A nanobody against DGCR6: design review

The starting design was a 118-residue nanobody that sat across a largely helical surface of the amniote protein DGCR6, touching it with all three CDR loops. Every structure and effect described here came from computation rather than measurement.

Target sequence: MERFGGAGYEVAAAELSRQQERHYRLLSELQELVKALPSSCQQRLSYTTLSDLALALLDGTVFEIVQGLLEIQHLTEKNLYSQRLKLHSEHRGLKQELFHRHKEAQQCCRPHNLPLLRAAQQREMEAVEQRIREEQRMMDEKIVLELDQKVIDQQSTLEKAGVSGFYITTNPQELTLQMNLLELIRKLQQKESESEKAFS

Starting nanobody, numbered sequentially rather than by an antibody scheme: QVQLQESGGGLVQPGGSLRLSCAASGSDIIFLALGWYRQVPGKERELVATISRSGTTNFADSARGRFTISRGNAKNTVYLQMNNLKPEDTAVYYCWSLNLTSFLPDTWGQGTQVTVSS

The predicted pose of the binder on its target:
């Protein structure tokens, strides 16, 4: 029994009052931020959704989770795109080397053999270009698979954290809503951080 | 910051075809979900077609079977092929994109007019 002359009750009541005031403040700020969204998004963001979101934001942990998820998405995209650019650069180098080799062979070729040489070189270039297209297609498939998995992990992490509006989905309209919710959370965190600096 | 520019709209007779193009800049479309919406004056924009990053397509009932959506990743462009056009298809067509990695709102083009009349 942790009750002593109402002191334990007064501390609990004061804490509940601060949480309720924080909840209403966050909800009010979310409602203001929502006004900047397209009307179709506003219609999908009910008062209940925003109230539940504000409640989930009270302890501050969700702000850190969202910031970390944004960093993971950005770093993953940057790394995969860098791998893609490196592959494309290697392909350009391969084609340049092949062109140079073909030109040297033509310069050394007897004129009566030149039509056969050109035909063989054309077949070689077509084969290399086909290999290049296949490798680039496979790279892009890998990139999409990895990025889509990160979206699933993000949805799962937020759902497990109790953030209203998050669940695994591939529906474009539901994905759009989830991205708008993440932006609202990020903007709200930014406003809270700026308010704290102004008073410090 | 994605910028979208539509082209290919115009006047066409019922039963005709048009191909809309949407060129993206500011991001590689490999990172984007893409699509097309349309708007008749006085009404809300409505979905026509979407294509995921992996190429999975979705169509409104009014477009299914007549329209095709495709990605030209090498040209950073998304296409809407519209066949067997009807007067009901008359609208401004908007290109749409969503970047799942940047937490930004969806992005829209300026629109291209499609008019189907005899």
């Amino acid at each position: 029994m942790e009750r002593f002359g109402g002191a334990g009750y007064e501390v609990a009541a004061a804490e509940l009052s601060r949480q309720q005031e924080r909840h209403y403040r966050l909800l009010s700020e979310l409602q203001e931020l929502v006004k900047a969204l397209p009307s179709s998004c506003q219609q999908r963001l009910s008062y209940t959704t925003l109230s539940d979101l504000a409640l989930a934001l009270l302890d501050g942990t969700v702000f850190e989770i969202v910031q970390g998820l944004l960093e993971i998405q950005h770093l993953t995209e940057k790394n995969l795109y860098s791998q893609r650019l490196k592959l494309h650069s290697e392909h350009r180098g391969l084609k340049q080397e092949l062109f140079h080799r073909h030109k040297e062979a033509q310069q050394c070729c007897r004129p009566h053999n030149l039509p056969l040489l050109r035909a063989a070189q054309q077949r070689e270039m077509e084969a290399v270009e086909q290999r290049i297209r296949e490798e680039q297609r496979m790279m892009d498939e890998k990139i999409v698979l990895e990025l889509d998995q990160k979206v699933i992990d993000q949805q799962s992490t937020l759902e497990k954290a109790g953030v209203s509006g998050f669940y695994i989905t591939t529906n474009p309209q539901e994905l759009t809503l989830q991205m708008n919710l993440l932006e609202l959370i990020r903007k709200l965190q930014q406003k809270e951080s700026e308010s704290e600096k102004a008073f410090s | 910051q994605v910028q979208l520019q539509e082209s290919g709209g115009g006047l066409v007779q019922p039963g005709g075809s048009l191909r809309l193009s949407c060129a993206a800049s500011g991001s590689d479309i490999i990172f984007l979900a893409l699509g097309w919406y349309r708007q008749v004056p006085g009404k809300e924009r409505e979905l026509v077609a979407t294509i995921s990053r992996s190429g999975t397509t979705n169509f409104a009932d009014s477009a299914r079977g007549r329209f095709t959506i495709s990605r030209g990743n090498a040209k950073n462009t998304v296409y809407l092929q519209m066949n067997n056009l009807k007067p009901e298809d008359t609208a401004v067509y908007y290109c749409w994109s969503l970047n799942l990695t940047s937490f930004l709102p969806d992005t829209w083009g300026q629109g291209t007019q499609v008019t189907v009349s005899s």

In CDR1, D28 lay against target Y81 and formed a salt bridge with R84, I30 met target D140 and I143, and F31 rested on target E77, Y81 and L147. In CDR2, T50 touched target P172, while R53 crossed target V144 and L147 to pair with D148. CDR3 covered a mostly nonpolar stretch, from W96 on target P172, through L98 on target L175, T176 and M179, to F103 among target V66, L70, Q154 and L182.

The first design, T101G in CDR3, was predicted to be a better binder. Threonine had leaned on target Q73 and hydrogen bonded to E77. Glycine gave up both contacts and made a backbone hydrogen bond to target Q154, while binder R53 gained one to the backbone of target L147. Removing a branched side chain may have let the loop settle more comfortably. This design became the current lead.

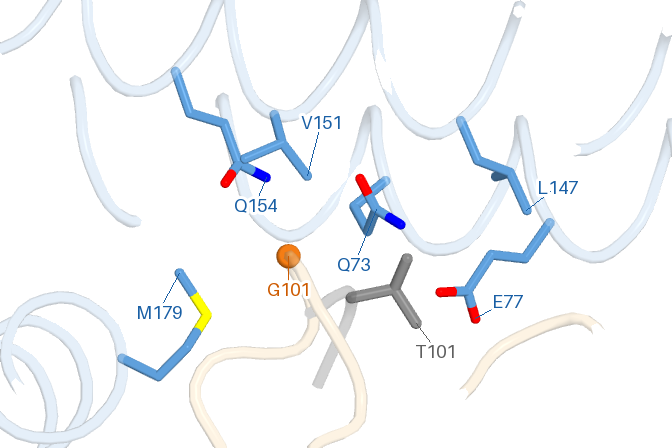
T101G is shown near target Q73, E77 and Q154, with the old side chain gray, the new residue orange and the target's residues blue. Throughout, dashed lines are the polar contacts of just the one model drawn; the text follows the consensus of the predictions, so the two can differ.

The L100P variant, next door in CDR3, performed better than the current lead in the prediction. Leucine and proline both rested on target L175, so the contacts did not explain the gain. Proline restricts the backbone and may have helped hold the loop in its bound shape. The substitution was kept alongside T101G.

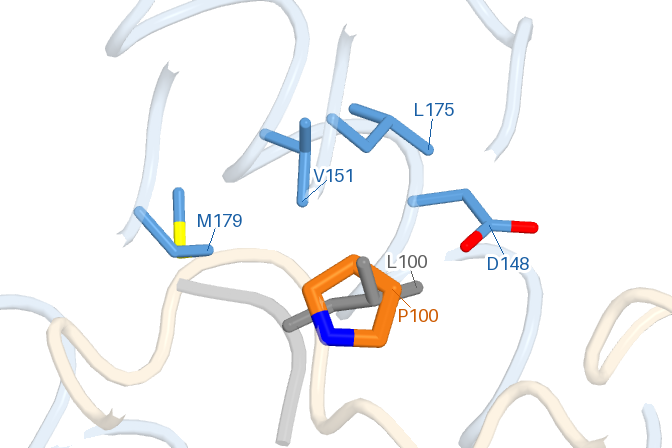
L100P is shown with target V151, L175 and M179.

With F31Y in CDR1, predicted binding went down sharply. Either ring lay against target Y81 and L147, leaving no lost contact to blame. One possibility is that the added hydroxyl was costly to bury in a snug, largely nonpolar site. F31 was retained.

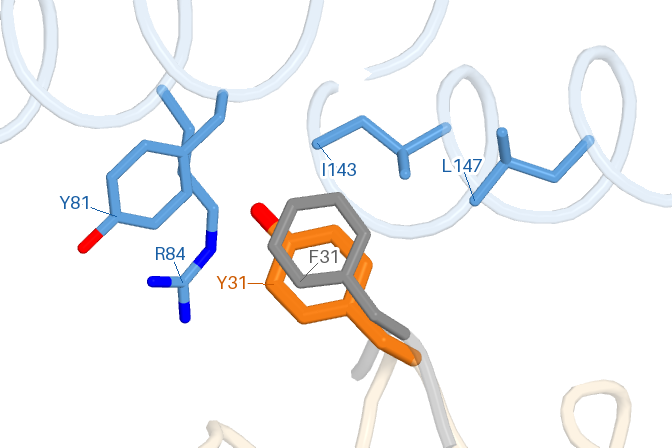
F31Y is shown with target Y81, R84, I143 and L147.

Modelled affinity after R53H in CDR2 was greatly reduced. Arginine had laid its long stem along target V144 and L147, hydrogen bonded to the L147 backbone and formed a salt bridge with D148. The variant could not be placed reliably, so its contacts were unknown. Histidine, shorter and mostly uncharged, probably could not do the same jobs, and R53 stayed.

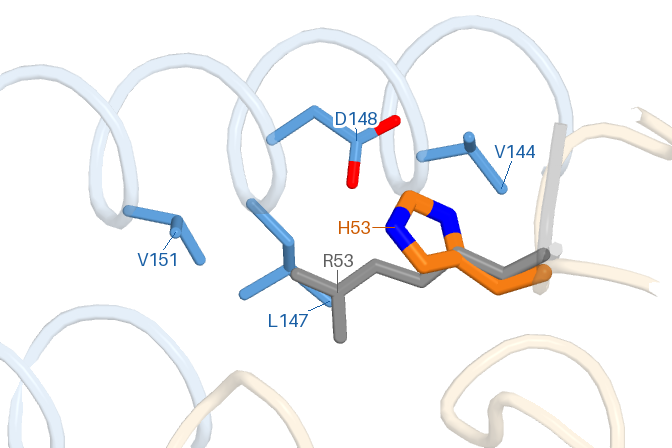
R53H is shown with the variant laid onto the earlier design's pose, beside target V144, L147 and D148.

A33M in CDR1 strengthened computed binding. Alanine had made no consistent contact, whereas methionine reached target P172 and L175, and binder P100 picked up target V151. The longer, flexible side chain appeared to fill unused space against a hydrophobic patch. The current lead now carried T101G, L100P and A33M.

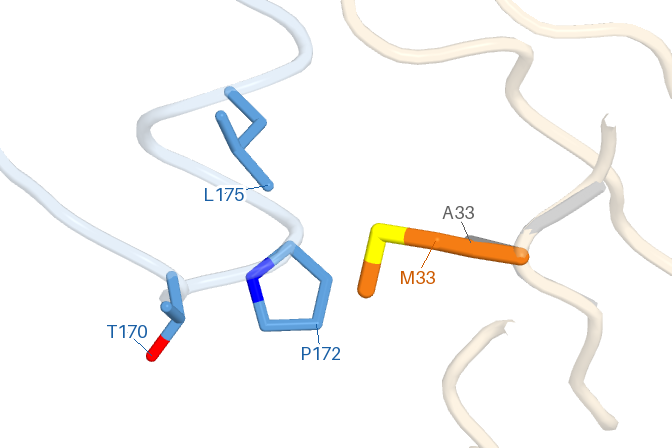
A33M is shown with target T170, P172 and L175.

Against the current lead, S102A in CDR3 likely tied on predicted binding. Serine had only grazed target L70, Q73 and M179, and alanine brushed L70 and M179. Binder F103 added contacts with target Q154 and M179 without evident benefit. The serine hydroxyl seemed to contribute little, and the substitution was not adopted.

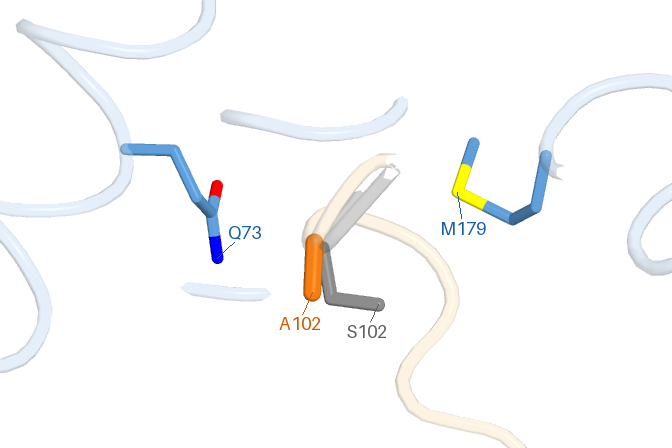
S102A is shown with target Q73 and M179.

S102G brought essentially no change in expected binding. Glycine made only glancing contact with target Q73, E77 and M179, while binder P100 lost target V151 and binder F103 lost target V66. Together with the alanine result, this suggested that the side chain at position 102 carried little of the interface. Serine remained.

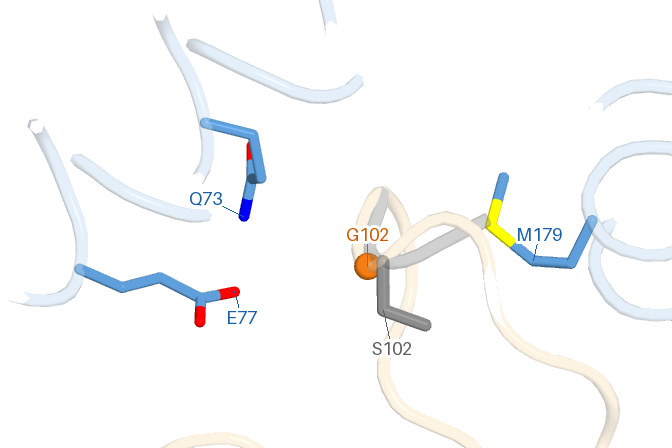
S102G is shown with target Q73, E77 and M179.

The F31S variant was predicted to perform far worse than the current lead. Phenylalanine had bridged target E77, Y81 and L147, but serine found no lasting partner. Its CDR1 neighbours suffered too: D28 lost its hydrogen bond and packing with target Y81, and I30 came away from target R84. The ring probably anchored this part of the loop, and it was kept.

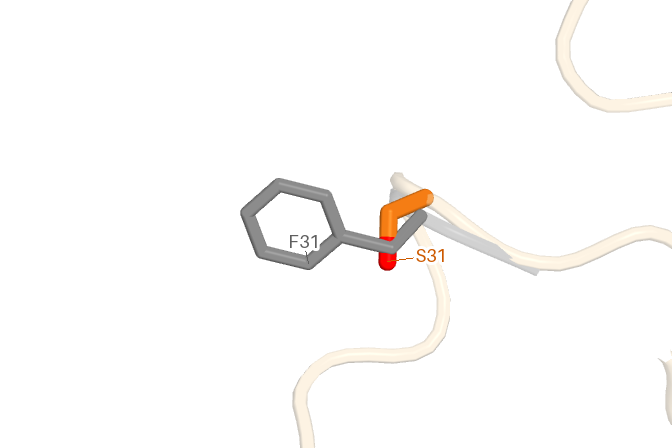
F31S is shown with the old binder laid onto the new pose and no target residue close enough to be drawn.

With S54A in CDR2, modelled binding stayed about where it was. Serine had skimmed target V144, and alanine skimmed V144 and D148. The position seemed too peripheral for the loss of a hydroxyl to matter, and the current lead stood.

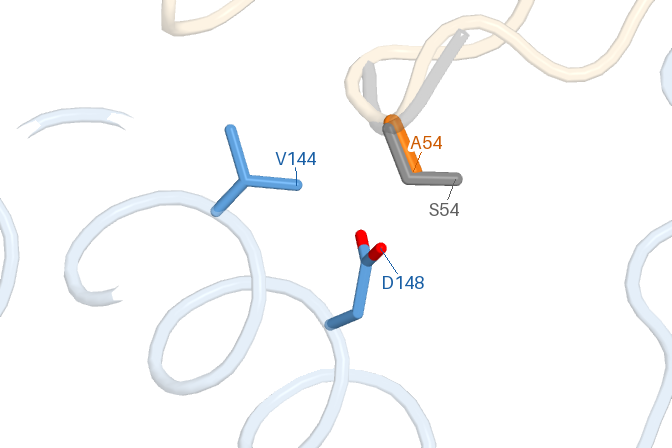
S54A is shown with target V144 and D148.

Predicted affinity after D106Y in CDR3 was reduced. Aspartate had sat against target T176, whereas tyrosine lay on N180. Elsewhere, binder D28 lost its hydrogen bond to target Y81, and binder W96 and P100 lost target P172 and V151, respectively. Such scattered losses suggested that accommodating the bulky ring shifted the nanobody. The substitution was dropped.

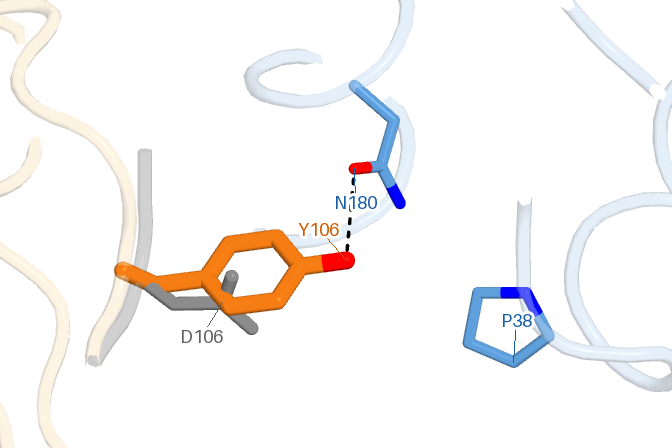
D106Y is shown with the old binder laid onto the new pose, near target P38 and N180.

G101S left computed binding much as it was. In place of glycine's backbone hydrogen bond to target Q154, serine touched and hydrogen bonded to target Q73, while binder F103 gained contact with Q154. Since serine matched glycine, which had beaten threonine, being small and unbranched seemed to matter more here than any particular hydrogen bond. G101 stayed.

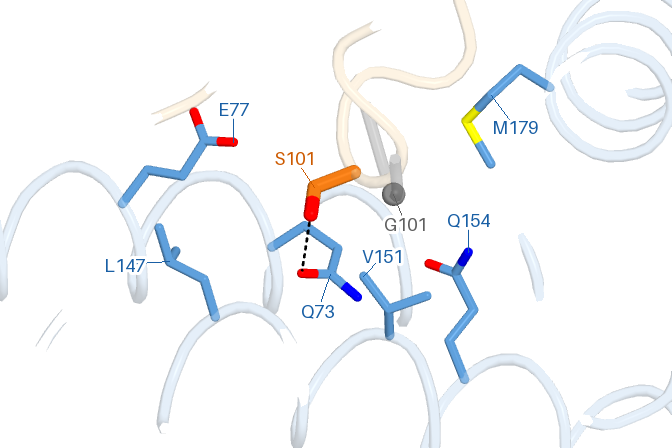
G101S is shown with target Q73, E77 and Q154.

Against the current lead, R53E likely lost on binding, by a wide predicted margin. No dependable placement emerged to compare with arginine's contacts at target V144, L147 and D148. Glutamate would bring a negative charge toward D148, but histidine had also fared badly, so losing arginine's reach and positive charge was the simpler shared explanation. R53 was retained.

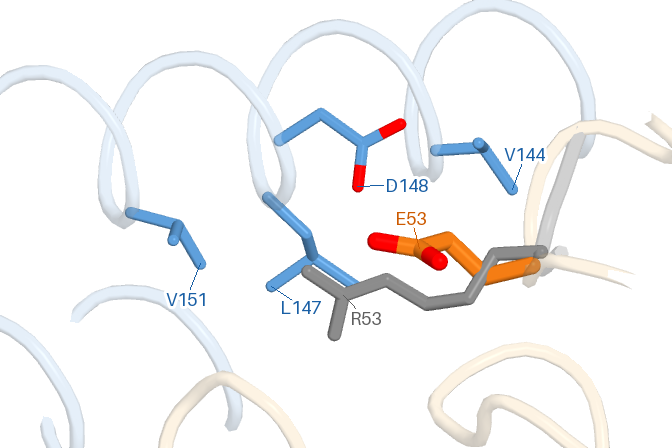
R53E is shown with the variant laid onto the earlier design's pose, beside target V144, L147 and D148.

F103I in CDR3 gave a worse binder in the prediction. Phenylalanine had nestled among target V66, L69, L70 and L182. Isoleucine kept L70 and L182 but traded the others for the charged E183 and R186. The hydrogen bond from binder D28 to target Y81 also disappeared, as did the contacts of binder P100 and D106 with target V151 and T176. A smaller, branched side chain apparently filled this hydrophobic site less well, and F103 stayed.

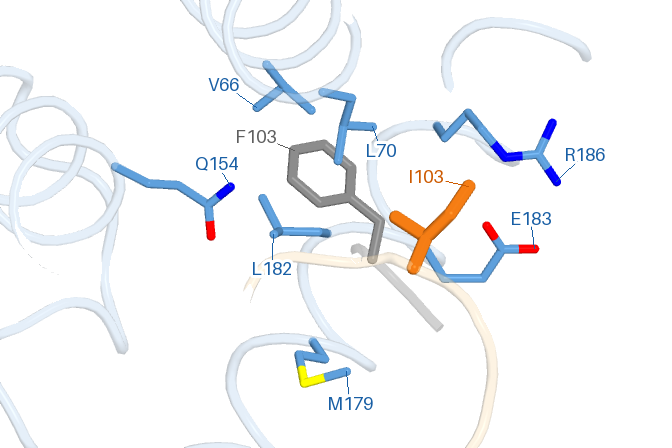
F103I is shown with target V66, L70, L182, E183 and R186.

The M33W variant was expected to perform on par with the current lead. Tryptophan preserved methionine's contacts with target P172 and L175 and extended to T170, in a target loop. The site seemed to have room for more bulk without rewarding it, and methionine remained.

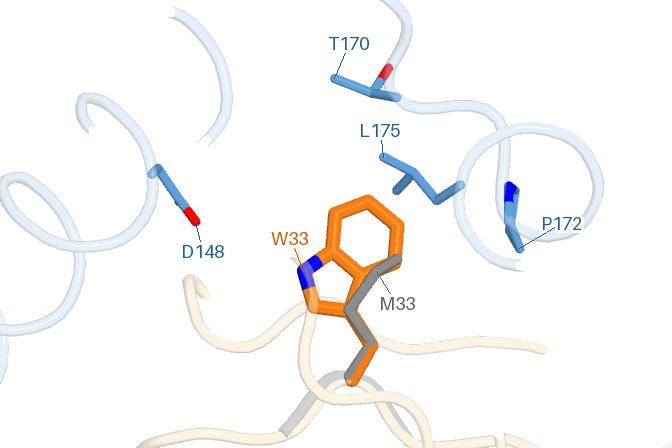
M33W is shown with target T170, P172 and L175.

With I30L in CDR1, predicted binding held roughly steady. Leucine kept isoleucine's contacts with target R84, D140 and I143 and added V144, while binder P100 lost target V151. The two similarly sized hydrophobic residues appeared interchangeable here, and I30 was left in place.

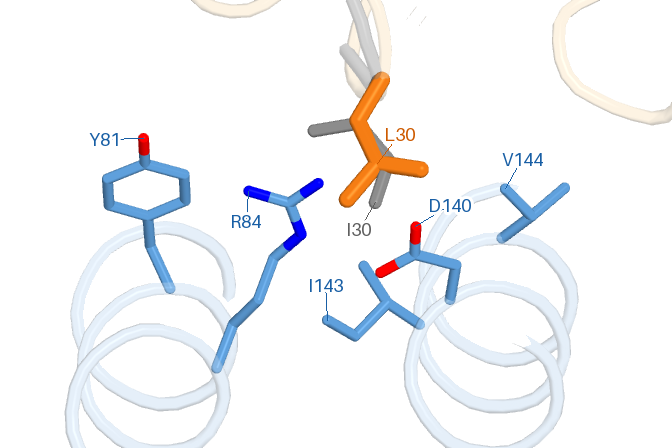
I30L is shown with target R84, D140, I143 and V144.

The best design overall carried A33M, L100P and T101G. It was predicted to bind far better than the starting nanobody, and its interface was modelled with confidence.

Final sequence: QVQLQESGGGLVQPGGSLRLSCAASGSDIIFLMLGWYRQVPGKERELVATISRSGTTNFADSARGRFTISRGNAKNTVYLQMNNLKPEDTAVYYCWSLNPGSFLPDTWGQGTQVTVSS

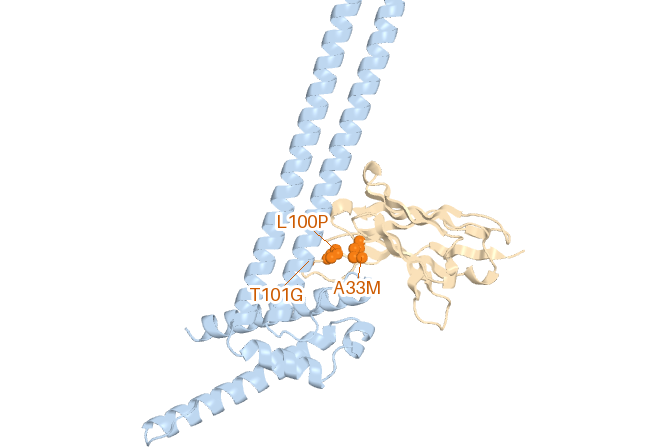
The whole final complex is shown with the target pale blue, the binder pale orange and the side chains that differ from the start as orange spheres.

Taken together, the predictions favored a binder built around F31 against target Y81 and L147, R53 reaching across target V144 and L147 to D148, and F103 in the cluster of target V66, L69, L70 and L182. They also favored a sizeable hydrophobic residue at binder position 33 to cover target P172 and L175, proline at 100, and glycine or serine at 101. Binder positions 30, 54 and 102 tolerated the conservative changes tried. Binder D28, T50, W96, L98, N99 and P105 also made contacts in the final model but were never varied, so their importance remained untested. The predictions weighed most heavily against replacing R53 with histidine or glutamate and against removing or hydroxylating the F31 ring, and they also disfavored isoleucine at 103 and tyrosine in place of D106.